# Shaping a minibinder against a RinA family regulator

Our target was a phage transcriptional regulator of the RinA family, from Mitsuokella. Its site ran along several helices and an adjoining loop, mixing hydrophobic patches with charged side chains.

Here is the target: MQEIMTVDSMKDYMRAAGQYAARIASLTQEIQELVGDVLPHYSGWHVSGARGRLGASAVESAVTLAEKQRSKAARLMQEVLRMRRELAFLDTLECWDWCNVVRLHYFYGLRWPEIARRVHRCESTCRRYEIEQLEMLCDAWNAAVRKQSGLARAAVVQ

We began with this 91-residue minibinder, two helices joined by a loop: MNEEYKKRYEEIQEDFEEKMKEKKKEKRKIKKEIKDIQEDFFDGKINWKEFSEKNDKALEKLNDLLGEGFDIIIEYIGNLAKLGKEIFEDE

Backbone model:
Amino acid sequence: MQEIMTVDSMKDYMRAAGQYAARIASLTQEIQELVGDVLPHYSGWHVSGARGRLGASAVESAVTLAEKQRSKAARLMQEVLRMRRELAFLDTLECWDWCNVVRLHYFYGLRWPEIARRVHRCESTCRRYEIEQLEMLCDAWNAAVRKQSGLARAAVVQ
Amino acid sequence: MNEEYKKRYEEIQEDFEEKMKEKKKEKRKIKKEIKDIQEDFFDGKINWKEFSEKNDKALEKLNDLLGEGFDIIIEYIGNLAKLGKEIFEDE
């Protein structure tokens, strides 16, 4: 069942998309920190290692840590991919250039005075632009749904 | 520990530190790449599909870098173990 997209529903979708974009950035940073944590932890570690008995146990411990951290990074990347599949509609947008207020507000997170300065309009005009851009996105959504529904009915007949 | 073994230990340390320093440089380049991709998306220079694809490639580079970092650590520990074994065998 395809839902009819309204401006209010599109606001909720764009809020969710902005939250997913922020989460992707956070996951990316978490992977960067994993790399940073690994790199400094071992520098200078075993000063006495050349005199002590470093054996298969030490090598095995390092391999186990590597597997654990690579498994964590793989899980984080799978979460990113899942989030992107939930936002698959955004892959179809070709009107992105003129949706500047939606980009600035929902994805960049700018407050309305900052948006107004950046686009050289007063705040009330920017909020009007937001509604107009959300309406364009609704039209694109509903057009894509009608096209997809037509393809699905054709496939079932065959 | 004789002077030859001390010198070999220092060479192992210097090799490890040099390799890790190079990986830290690679990490900084990828971090900048990710930041630049985000700014291009916010400025409208790329759409969501382009942003998603470029970010995925950068994340793959980070994952590869993590694996390379662990390979260097495992090699370092192995080199220390080999040297330690030789020291014990010389008594």

Every structure and outcome here was computed from a model of the interface, and none was measured. Each variant was made from the best design so far, which we will call the incumbent.

## 1. Ile46Val and Leu59Phe

The predicted binding call for Ile46Val with Leu59Phe was a loss. In the binder's loop, Ile46 had only grazed target Trp96, while Leu59, on the second helix, had rested against target Thr28. The variant could not be placed reliably, so crowding by the larger phenylalanine was only a guess. We kept the starting design.

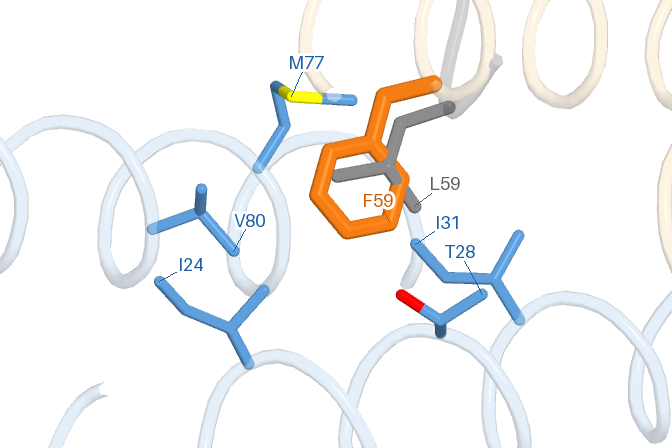
Leu59Phe, with the old side chain gray, the new one orange, and target residues including Thr28, Ile31 and Met77 blue. The close-ups each come from a single predicted structure, whose polar contacts are dashed; the discussion ignores those that don't recur across predictions.

## 2. Tyr9Thr and Ser52Arg

With Tyr9Thr and Ser52Arg, modelled engagement of the target waned. Tyr9, on the binder's first helix, had hydrogen-bonded to the backbone of target His46 and touched Val47 and Ala50. Ser52, on the second, had hydrogen-bonded to target Arg84. No dependable pose emerged, but threonine may have lacked the reach, and arginine may have repelled Arg84. Neither was kept.

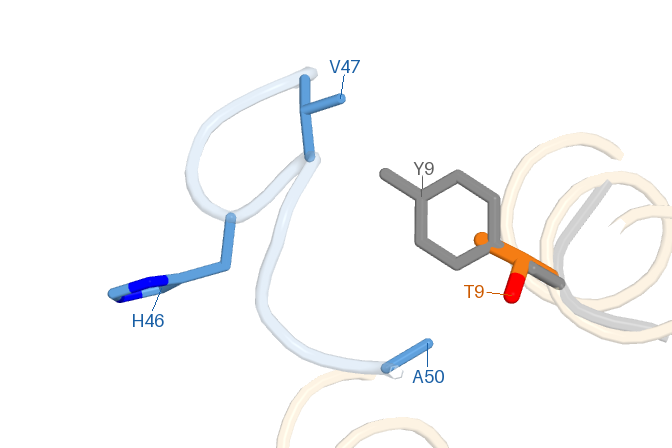
Tyr9Thr, with the variant laid onto the earlier design's pose, beside target His46, Val47 and Ala50.

## 3. Asn63Tyr and Phe70Pro

With Asn63Tyr and Phe70Pro, the binder was predicted to hold the target far more firmly. Both sat on the second helix. Tyr63 preserved the contact with target Met77 and added Arg70, while Pro70 stayed against target Ala66 and added Val38. Elsewhere, binder Asn55 gained a hydrogen bond to target Thr28, and contacts with the target's loop rearranged.

A tyrosine ring offers long side chains a broad surface, and proline can bend a helix, so either could have improved the fit. We carried both forward.

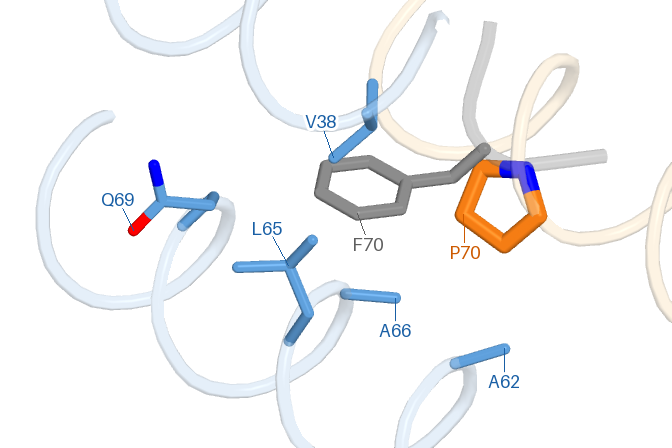
Phe70Pro among target residues including Val38, Ala62 and Ala66.

## 4. Lys24Arg and Phe42Lys

The binder bearing Lys24Arg and Phe42Lys outperformed the incumbent in the predictions. On the first helix, Arg24 retained the contact with target Leu39 and the hydrogen bond to the Pro40 backbone, and also reached His41. Lys42, like the phenylalanine, lay against target Tyr108, but it brought a positive charge near Arg118. The broader reach of Arg24 may have outweighed that repulsion. Both substitutions stayed.

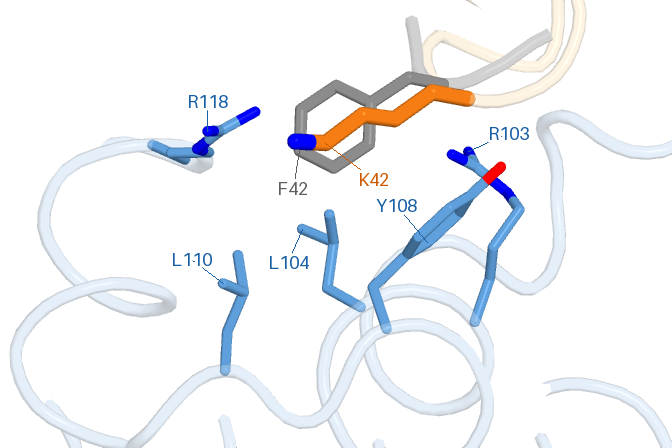
Phe42Lys near target Arg103, Tyr108 and Arg118.

## 5. Phe41Tyr and Leu66Ile

For Phe41Tyr with Leu66Ile, the computed verdict was essentially no change. Late in the first helix, Phe41 had nestled against target Trp96 and Phe107; tyrosine instead hydrogen-bonded to Trp96 and leaned on Arg103 and Tyr108. On the second helix, Ile66 gave up target Leu34 and Val38. Binder Glu39 gained a salt bridge to target Arg118, while binder Lys42 lost its backbone hydrogen bonds. Gains and losses plausibly cancelled, and the incumbent stood.

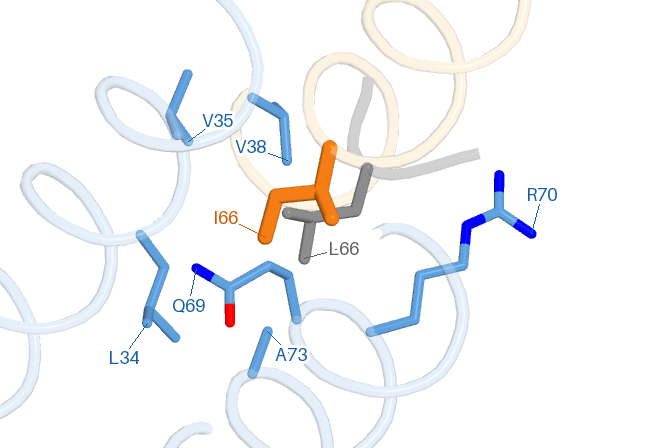
Leu66Ile with target Leu34, Val35, Val38 and Arg70 around it.

## 6. Lys42Asp and Asn55His

For the Lys42Asp and Asn55His variant, predicted engagement intensified. Asp42 removed the positive charge beside target Arg118 and hydrogen-bonded to Tyr108. On the second helix, His55 maintained asparagine's hydrogen bond to target Thr28 and added another to Arg84, its ring spanning the gap between them. Either charge relief or this bridge could have helped, despite some lost packing elsewhere. We adopted both.

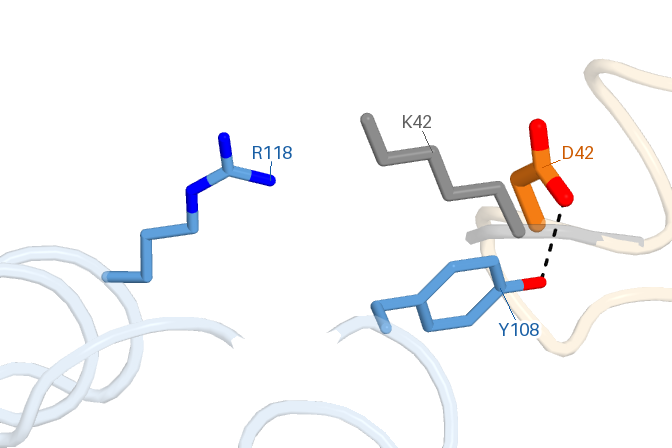
Lys42Asp beside target Tyr108 and Arg118.

## 7. Phe16Trp and Asp42Lys

With Phe16Trp and Asp42Lys, the modelled binder held the target more firmly. On the first helix, Phe16 had touched only target Ser43, whereas the larger tryptophan also covered Pro40 and Tyr42. Lys42 surrendered the hydrogen bond to target Tyr108 and restored the like charge near Arg118, which made tryptophan the likelier contributor.

Both went forward. Notice that position 42 was now back where variant 4 had left it, so the progress since then belonged to His55 and Trp16 together.

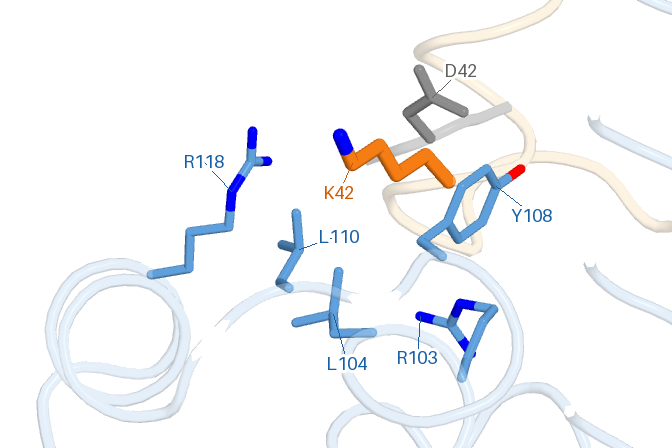
Asp42Lys alongside target Arg103, Tyr108 and Arg118.

## 8. Asn47Gln and Tyr63Glu

The binder bearing Asn47Gln and Tyr63Glu fell far below the incumbent in predicted binding. In the loop, Gln47 left target Asp91 to touch Trp96 and hydrogen-bond to Asp97. Glu63 still met target Met77 but lost Arg70, despite their opposite charges. Binder Arg24 also lost a hydrogen bond to target His41. Perhaps Arg70 was better served by a ring than by a charge, although the loop shift could also have hurt. We discarded the pair.

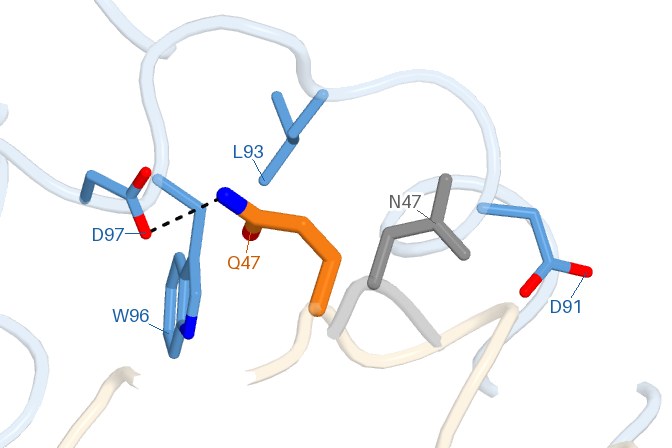
Asn47Gln near target Asp91, Trp96 and Asp97.

## 9. Trp16Arg and Asp56Gly

The computed call for Trp16Arg with Asp56Gly was a large loss. Arg16 held on to target Ser43 but let go of Pro40 and Tyr42. On the second helix, Gly56 erased the salt bridge to target Arg84, and binder His55 lost its hydrogen bond to that same arginine. Glycine also tends to loosen helices, so there were several plausible causes. The incumbent remained.

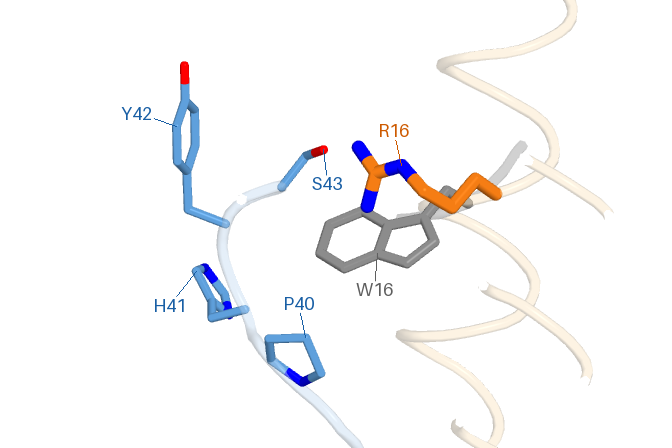
Trp16Arg beside target Pro40, His41, Tyr42 and Ser43.

## 10. Asn47Val and Gly84Leu

With Asn47Val and Gly84Leu, predicted engagement persisted about unchanged. In the loop, Val47 exchanged target Asp91 for Glu94 and Cys95. Late in the second helix, binder Gly84 had merely brushed target Gly52, and leucine found no lasting partner. Added hydrophobic bulk apparently bought little here, and we kept neither substitution.

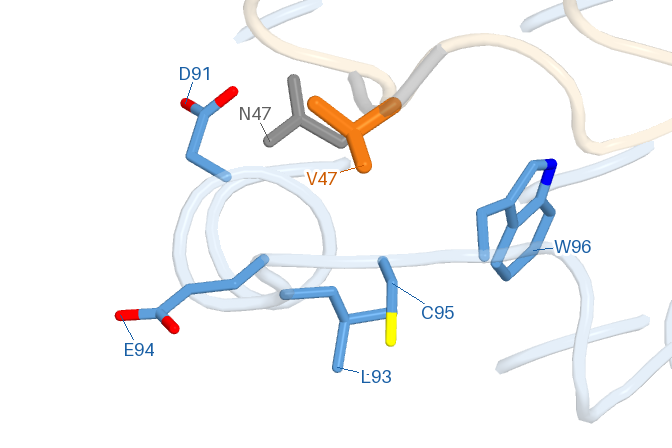
Asn47Val near target Asp91, Glu94 and Cys95.

## 11. Trp48His and Leu65Met

With Trp48His and Leu65Met, the binder was expected to hold the target less firmly. At the start of the second helix, Trp48 had lain among target Ile24, Arg84, Leu87 and Leu90, hydrogen-bonding to the Arg84 backbone. Histidine retained the leucines and bonded to Asp91, but no longer reached Ile24 or Arg84. Farther along, Met65 touched target Val35 just as leucine had, so suspicion fell mainly on the smaller ring. Both were dropped.

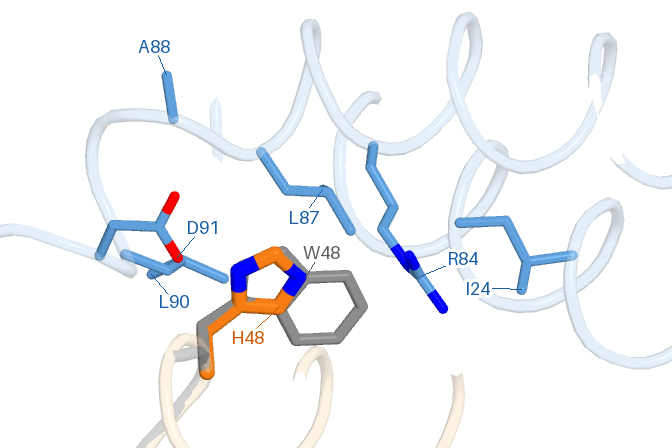
Trp48His among target Ile24, Arg84, Leu87, Leu90 and Asp91.

## 12. Phe41Trp and Leu80Tyr

The binder bearing Phe41Trp and Leu80Tyr underperformed the incumbent in the models. Trp41 preserved the contacts with target Trp96 and Phe107 and added Ala21. On the second helix, however, Leu80 had fitted against target Val47 and Leu54, and tyrosine made no stable contact. Binder Tyr9, Tyr76 and Ile77 also lost contacts with the target's loop. That retreat probably outweighed any benefit at position 41, and the incumbent stayed.

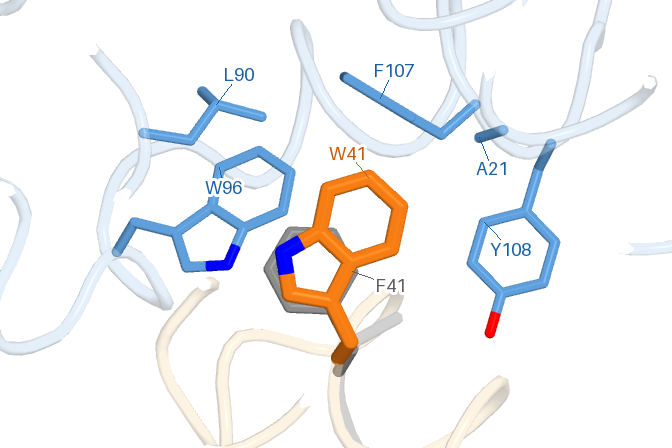
Phe41Trp with target Ala21, Trp96 and Phe107 nearby.

## 13. Met20Leu and Ile77Val

For Met20Leu with Ile77Val, the predicted result was a loss. Met20, on the first helix, had reached target Leu39 and Pro40, but leucine settled against neither. On the second, the smaller Val77 traded target Trp45 and Ala58 for Val59. Binder Tyr9, Trp16 and Arg24 lost contacts too. Both new side chains may have been too short to reach the target's loop, and neither was retained.

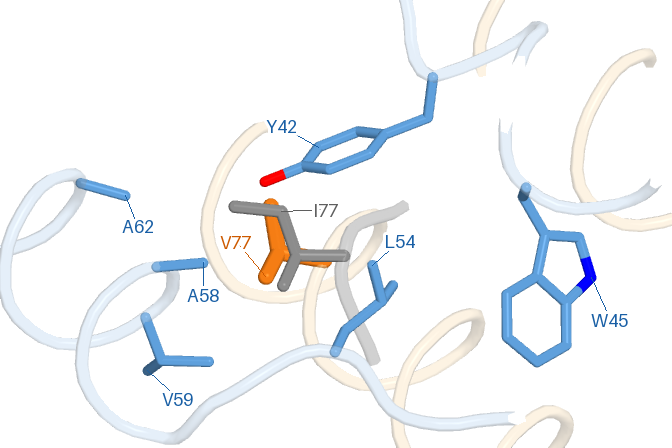
Ile77Val near target Trp45, Ala58 and Val59.

## 14. Phe41Tyr and Lys42Phe

For the Phe41Tyr and Lys42Phe variant, computed engagement waned sharply. Tyr41 kept target Trp96 and Phe107 and added Tyr108, while Phe42 removed the like charge and gained packing against target Leu104 and Arg118. These local contacts did not explain the result, though farther away binder Trp16 and Tyr76 both lost target Ser43. Tyr41 had appeared in a neutral pair in variant 5, which cast some suspicion on Phe42 or the combination. We kept the incumbent.

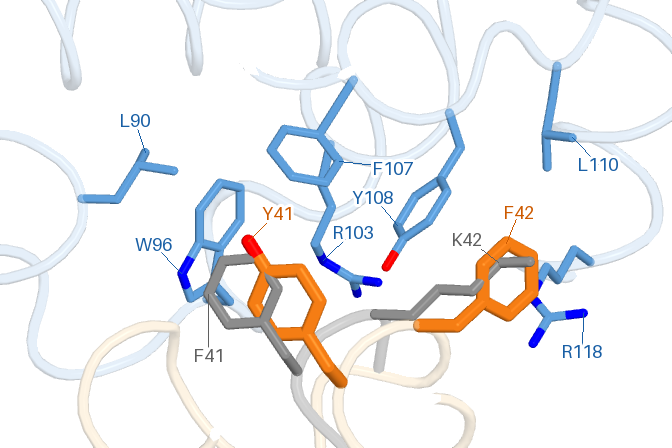
Lys42Phe and Phe41Tyr beside target Trp96, Phe107, Tyr108 and Arg118.

## 15. Leu59Ile and Leu66Asp

With Leu59Ile and Leu66Asp, the binder's predicted hold was far weaker. On the second helix, Leu59 had only skimmed the target, whereas Leu66 had sat against target Leu34, Val35 and Arg70. The variant's placement was too uncertain to show new contacts. A reasonable inference was that a carboxylate paid heavily for entering that largely hydrophobic patch, even with an arginine close by. Neither substitution survived.

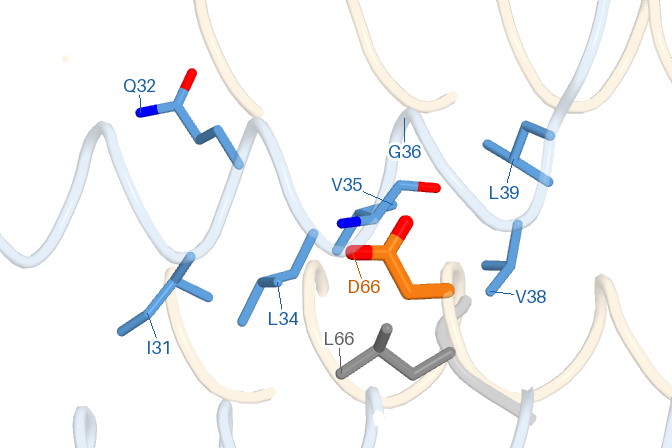
Leu66Asp, with the variant laid onto the earlier design's pose, near target Leu34, Val35 and Val38.

## 16. His55Glu and Tyr76Lys

The binder bearing His55Glu and Tyr76Lys trailed far behind the incumbent in predicted binding. Glu55 formed a salt bridge with target Arg84 but abandoned Thr28. Later in the second helix, Lys76 replaced tyrosine's packing against target Ser43 with a hydrogen bond. Binder Trp48 also shifted from target Arg84 toward Ala21 and Phe107. The new polar contacts seemingly could not replace what the rings had supplied, and we set both aside.

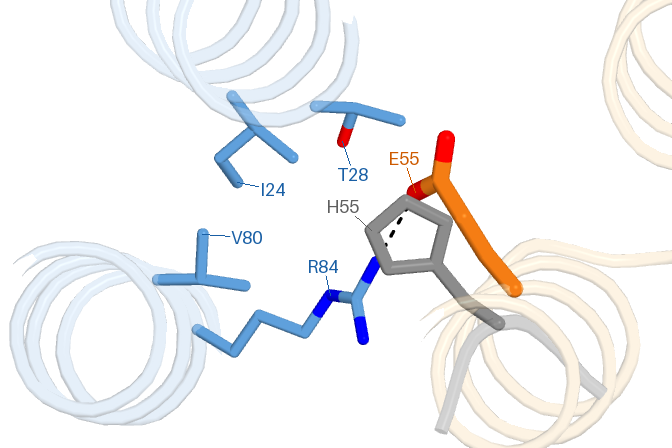
His55Glu among target Ile24, Thr28, Val80 and Arg84.

## What the target wanted

The best design was variant 7, predicted to bind far better than the start, with a confidently modelled interface. It carried Phe16Trp, Lys24Arg, Phe42Lys, Asn55His, Asn63Tyr and Phe70Pro.

Here is its sequence: MNEEYKKRYEEIQEDWEEKMKEKRKEKRKIKKEIKDIQEDFKDGKINWKEFSEKHDKALEKLYDLLGEGPDIIIEYIGNLAKLGKEIFEDE

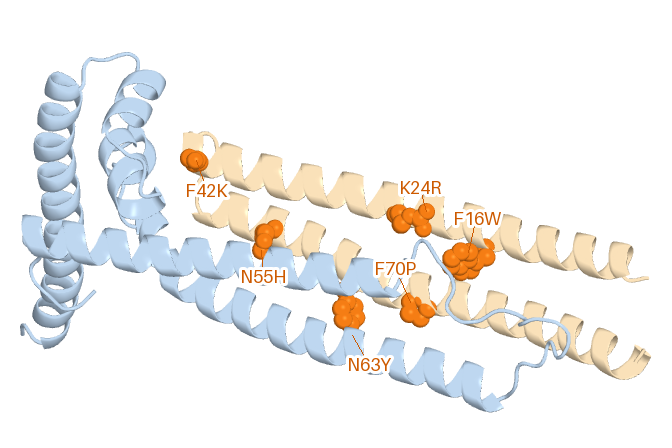
The whole final complex, with the target pale blue, the binder pale orange, and side chains that differ from the start as orange spheres.

Because substitutions came in pairs, preferences at single positions remained inferences. Along the target's loop, from Leu39 to Leu54, the predictions favored side chains with reach and packing surface: binder Tyr9, Trp16, Met20, Arg24, Tyr76, Ile77 and Leu80. Against the neighboring target helices, they favored an aromatic ring at binder position 63, an aliphatic residue at 66 and proline at 70.

Around target Arg84, they favored a large ring at binder position 48, a small serine at 52, an acid at 56, and a histidine at 55 that also reached target Thr28. Binder Phe41 sufficed against target Trp96 and Phe107, and position 42 accepted either charge.

The changes to avoid, by these predictions, were shrinking the binder's packing residues, replacing its interface rings or Leu66 with charged side chains, and adding bulk at positions 52 or 80. A new hydrogen bond or salt bridge did not reliably make up for lost packing.